# Mutations in a minibinder designed against a NYN domain-containing protein

The starting design was a 70-residue minibinder that rested two helices against a helix of the target and paired one strand with a target strand. The target was a NYN domain-containing protein from Gammaproteobacteria.

Target sequence: MKTAILIDGAYFIKRFRTLFPEHAADAKRAADLAFRCALLHLRERNKEKHINALYRIFFYDCPPLEKKMHNPISKKCIDFAKSNEAVFRHALHHELRRKRKMALRLGRIGPDVTWGFKPGITERLLKREITIEQLTEDNLIPNFRQKGVDMRIGLDITSIALKETLNKSYAWDKISAACHFR

Starting binder sequence: MKKIKKFFLKALKELENKEITLRQFLFKLKEFSKELEKNGIEPPKRLKVMFGGKDKYEPVEILFGKPKKN

Binder Phe8, Leu12, Leu22 and Phe25 covered the target helix from Asp150 to Leu162, while binder Lys48 and Met50 formed backbone hydrogen bonds with target Ala4, Leu6 and Asp8. All structures and binding effects were computed, and none was tested experimentally. Each candidate carried mutations in the binder and was compared with the current lead, initially the starting design.

## Glutamate 42 to serine and tyrosine 57 to phenylalanine

These mutations left predicted affinity about level. Neither residue at strand position 42 held a steady target contact. In the loop, Tyr57 had leaned on target Tyr11; Phe57 hydrogen-bonded to it through the backbone and also reached target Ile7 and Phe12, without evident benefit.

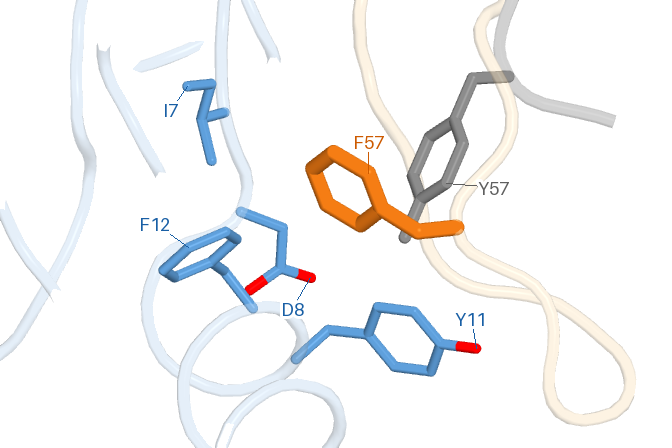
Tyrosine 57 to phenylalanine near target Ile7, Tyr11 and Phe12, with the old side chain gray, the new one orange and target residues blue. Only one of the repeated predictions is pictured each time, with dashes for its possible hydrogen bonds; some don't hold up in repeat predictions, and the text doesn't count them.

## Glutamate 42 to serine and lysine 45 to leucine

The candidate was comparable to the current lead by the score. Ser42 again made no lasting contact. As the pose shifted, strand position 45 exchanged target Met1 for Lys2, Thr3, Tyr55, Ile160 and Glu164, yet this broader contact brought no clear gain.

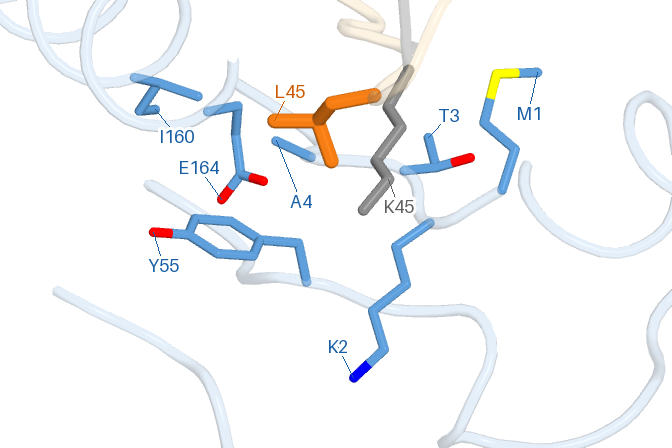
Lysine 45 to leucine near target Met1, Tyr55, Ile160 and Glu164, with the old binder laid onto the new pose.

## Phenylalanine 64 to isoleucine

Little change in binding was predicted. On the second strand, Phe64 had grazed target Ala161, whereas Ile64 settled against it in a shifted pose. Binder Lys18 also approached the like-charged target Arg145, possibly offsetting the closer fit.

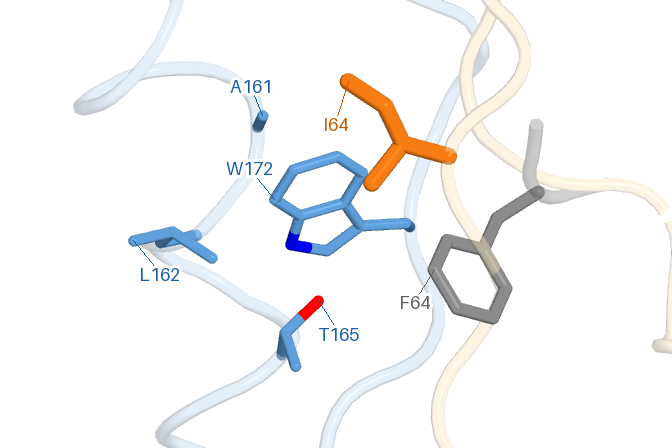
Phenylalanine 64 to isoleucine near target Ala161, Leu162 and Thr165.

## Phenylalanine 8 to arginine

This mutation was predicted to diminish binding. From the first helix, Phe8 had covered target Thr158, Ala161 and Leu162; with arginine, the binder could not be placed reliably. A charged group probably suited this largely nonpolar patch poorly.

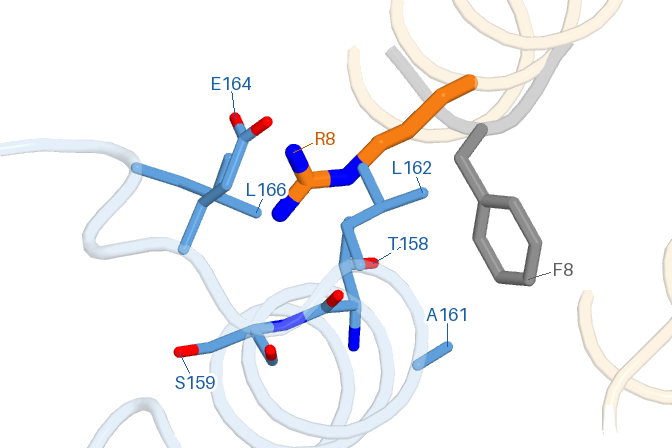
Phenylalanine 8 to arginine, laid onto the earlier pose near target Thr158, Ala161 and Leu162.

## Lysine 45 to leucine

Alone, this mutation was expected to leave affinity essentially unchanged. The pose moved again, and Leu45 left target Met1 for Lys2, Tyr55, Ile160 and Glu164. Nonpolar contact here was evidently insufficient by itself.

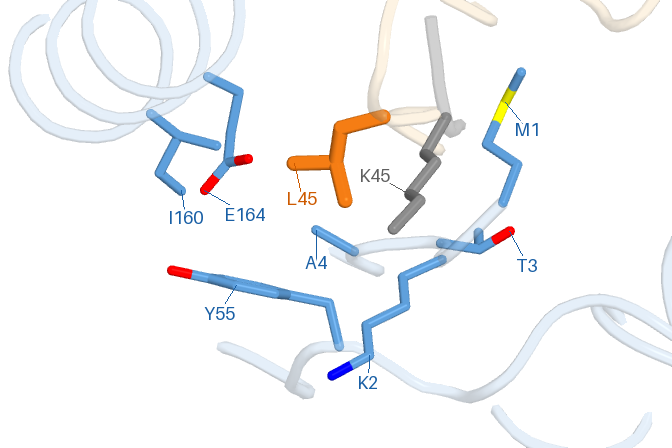
Lysine 45 to leucine near target Lys2, Tyr55, Ile160 and Glu164, with the old binder laid onto the new pose.

## Leucine 12 to asparagine and glutamate 16 to isoleucine

Predicted affinity fell with this pair in the first helix, and the pose became uncertain. Leu12 had nestled among target Met151, Gly154, Leu155 and Thr158, with Glu16 also against Met151. A polar amide in that hydrophobic site was a plausible cause, although neither mutation was examined alone.

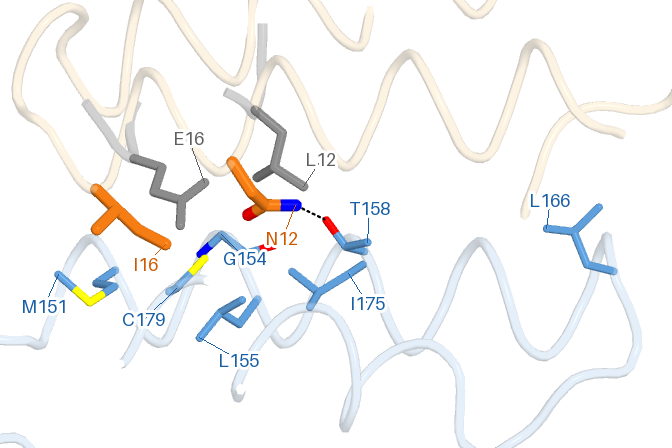
Leucine 12 to asparagine and glutamate 16 to isoleucine near target Met151, Gly154, Leu155 and Thr158.

## Leucine 47 to lysine

The candidate was predicted to bind worse. Leu47, on the pairing strand, had rested against target Ile157, and the lysine variant yielded no dependable placement. Burying a charge beside that nonpolar side chain was probably costly.

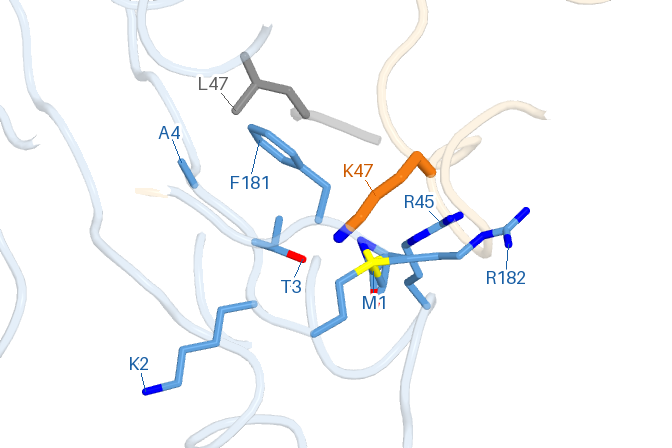
Leucine 47 to lysine, laid onto the earlier pose, with target Met1 through Ala4 and Arg45 drawn.

## Lysine 45 to isoleucine and leucine 47 to isoleucine

Together these mutations were expected to enhance affinity, and the candidate became the current lead. In a shifted pose, Ile45 traded target Met1 for Tyr55, Ile160 and Glu164, while Ile47 kept the contact with target Ile157. Binder Arg46 no longer sat near the like-charged target Arg45.

Leu45 had reached similar partners without benefit, so the strand preference of beta-branched isoleucine may have mattered. The two contributions could not be separated.

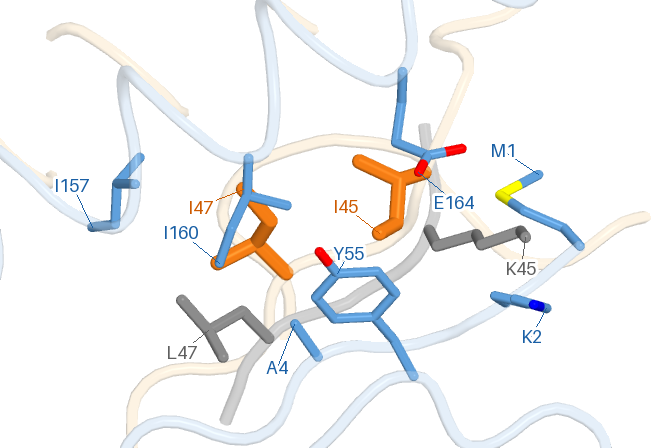
Lysine 45 and leucine 47 to isoleucine near target Tyr55, Ile157, Ile160 and Glu164, with the old binder laid onto the new pose.

## Lysine 18 to alanine and lysine 66 to proline

Predicted binding stayed close to that of the current lead. Neither lysine had engaged the target consistently. Ala18 remained free in its loop, while Pro66, on the second strand, met target Met1, apparently a minor contact.

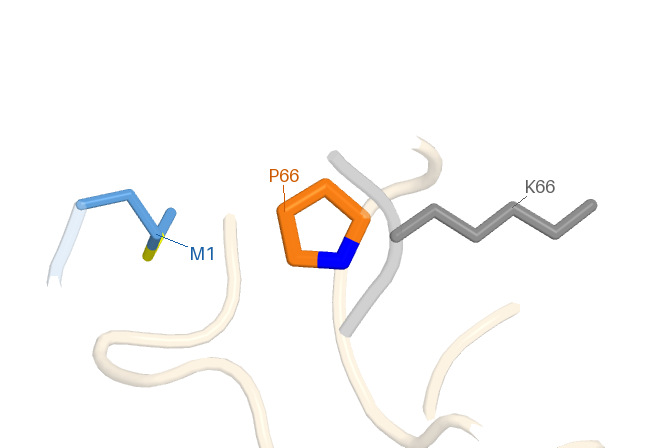
Lysine 66 to proline beside target Met1.

## Phenylalanine 8 to tyrosine and isoleucine 45 to threonine

This candidate was neither superior nor inferior by the score. Tyr8 preserved the aromatic contact with target Thr158 and Ala161 and added Leu162. Thr45, still beta-branched, retained target Tyr55 and Ile160 but exchanged Glu164 for Thr3. The shifted pose also gave binder Lys5 a salt bridge to target Glu164, so gains and losses may have balanced.

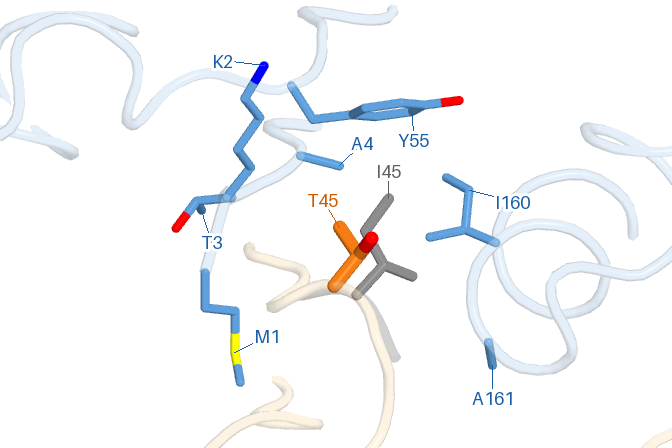
Isoleucine 45 to threonine near target Thr3, Tyr55 and Ile160.

## Arginine 46 to lysine and tyrosine 57 to proline

No appreciable change in affinity was expected. Lys46 reproduced the arginine's contacts with target Met1 and Thr3, its backbone bonds to Lys2 and Ala4, and its salt bridge to Glu44, consistent with the conserved charge. Tyr57, by then resting on target Lys14 and Arg15, gave way to a proline whose backbone hydrogen-bonded to target Tyr11.

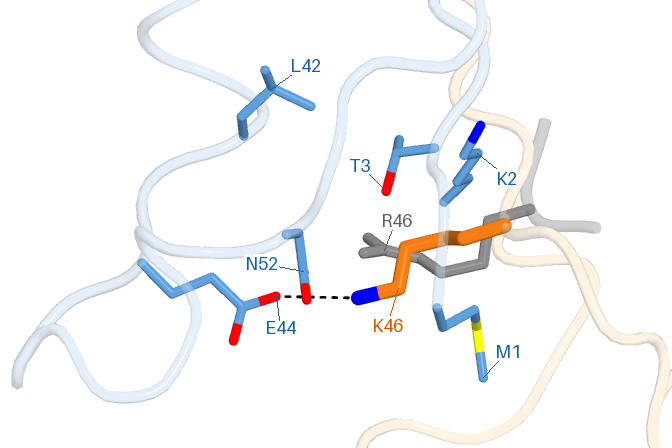
Arginine 46 to lysine near target Met1, Thr3 and Glu44.

## Isoleucine 4 to tryptophan and leucine 22 to asparagine

The pair was predicted to diminish binding sharply, and no trustworthy pose emerged. Ile4, in the first helix, had only brushed target Leu162 and Thr165; Leu22, in the second, had lain against target Asp150 and Ile153. Crowding by tryptophan, loss of leucine's hydrophobic contact, or both could have been responsible.

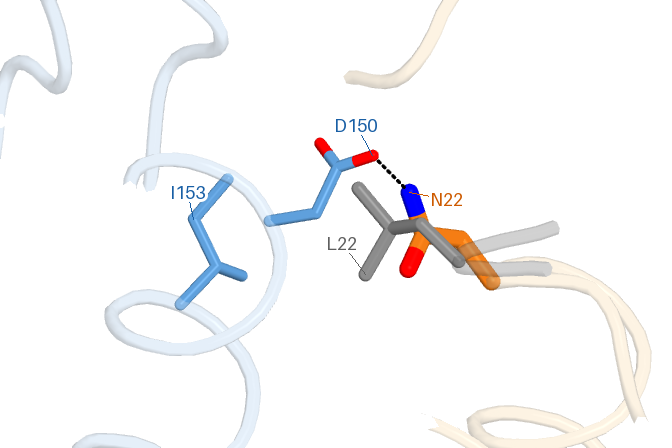
Leucine 22 to asparagine near target Asp150 and Ile153.

## Lysine 48 to valine and phenylalanine 51 to glycine

Predicted affinity rose, making this candidate the current lead. Val48 kept the backbone bonds to target Ala4 and Leu6 and the contacts with Ile5 and His41, but lost Thr3. As the pose shifted, binder Arg46 took over the lysine's hydrogen bond to the backbone of target His41.

In the loop, Phe51 had pressed against target Asp8, whereas Gly51 only skimmed Asp8 and Tyr11. A strand-favoring valine or removal of a ring beside an acidic group might have helped, but neither was isolated.

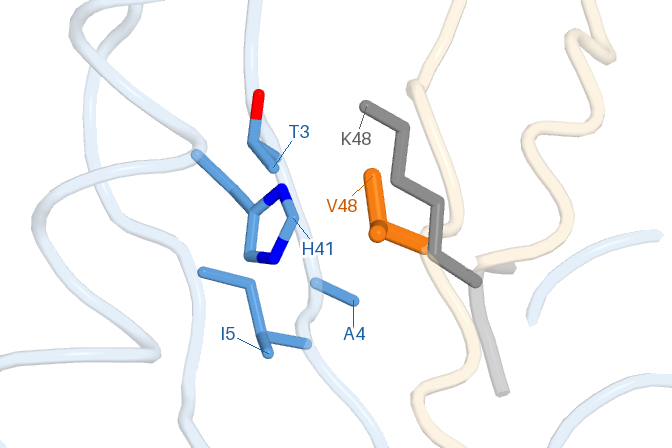
Lysine 48 to valine near target Thr3, Ala4, Ile5 and His41.

## Proline 44 to threonine

This single mutation was predicted to boost binding and was carried into the current lead. Pro44 had made glancing contact with target Met1 and Lys2. Threonine, which offers hydrogen-bond donors that proline lacks, bonded to target Glu164. Binder Ile47 also gained target Leu6, and binder Gly65 formed a backbone hydrogen bond with target Thr165, suggesting better seating of both strands.

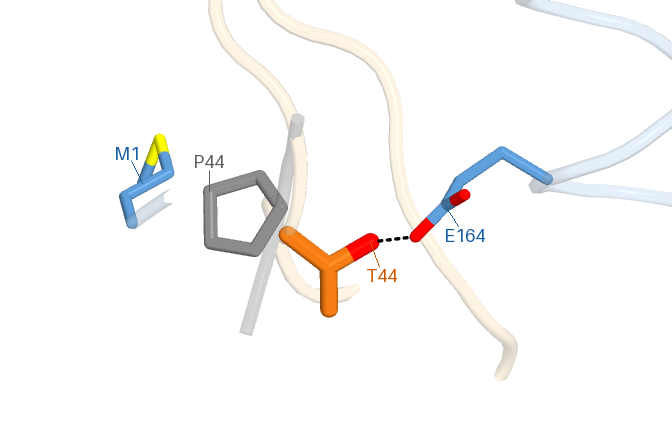
Proline 44 to threonine near target Met1 and Glu164.

## Phenylalanine 8 to leucine and glycine 52 to glutamate

The candidate was predicted to bind about as well as the current lead. The smaller Leu8 kept target Leu162 but released Thr158 and Ala161. Loop residue Gly52 had scarcely reached target Asp8; Glu52 contacted it, bringing negative charge near both Asp8 and Asp150. New contacts from binder Ile4, Lys5 and Leu12 may have compensated.

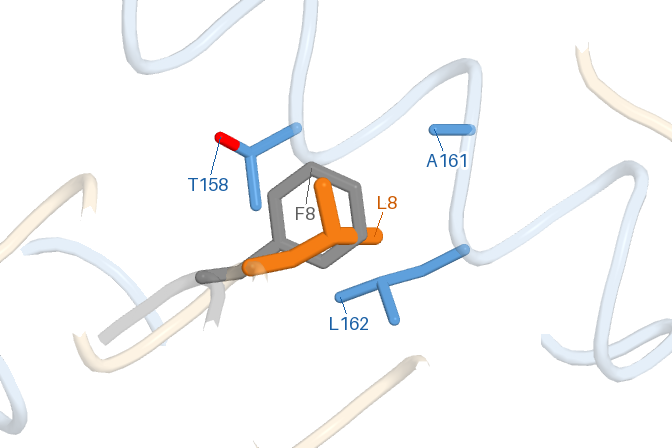
Phenylalanine 8 to leucine near target Thr158, Ala161 and Leu162.

## Phenylalanine 8 to leucine and phenylalanine 32 to tyrosine

Predicted affinity again held steady. Leu8 retained only target Leu162, and neither ring at position 32, in the second helix, engaged the target steadily. The same neighboring residues gained contacts, suggesting that the first helix could accommodate a smaller nonpolar side chain.

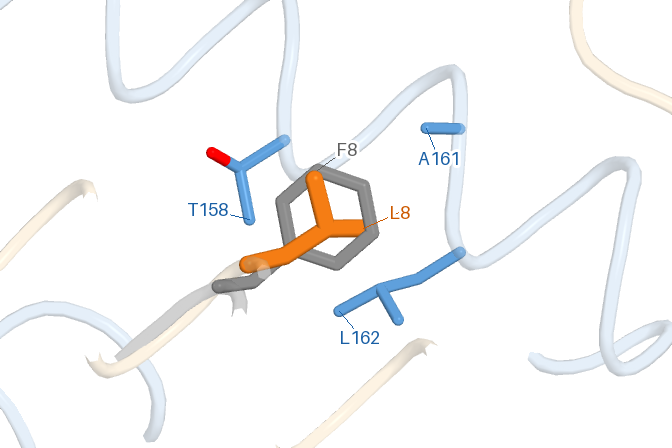
Phenylalanine 8 to leucine beside target Thr158, Ala161 and Leu162.

## The final design and what the target favored

The best design combined proline 44 to threonine, lysine 45 to isoleucine, leucine 47 to isoleucine, lysine 48 to valine and phenylalanine 51 to glycine. It was far superior to the starting design by the score, and its interface was modeled with confidence.

Final binder sequence: MKKIKKFFLKALKELENKEITLRQFLFKLKEFSKELEKNGIEPTIRIVVMGGGKDKYEPVEILFGKPKKN

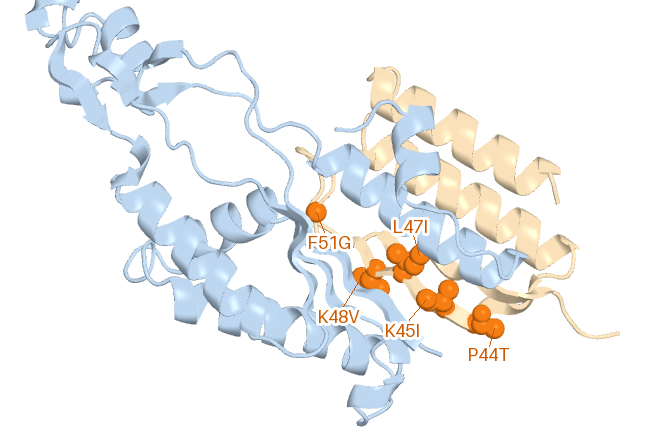
The final complex, with the target pale blue, the binder pale orange and side chains differing from the start as orange spheres.

The predictions favored a binder strand paired with target Lys2 through Asp8 and rich in beta-branched residues. Thr44 supplied a hydrogen bond to target Glu164, Ile45 met target Tyr55 and Ile160, Ile47 met target Leu6, Ile157 and Ile160, and Val48 and Met50 covered target Ile5 and His41. Binder position 46 accepted either arginine or lysine.

Against the target helix, the predictions favored an aromatic or aliphatic residue at binder position 8 and retention of Leu12 and Leu22. They argued against positive charge at positions 8 and 47 and, less directly because those mutations were paired, against asparagine at 12 or 22, tryptophan at 4 and isoleucine at 16.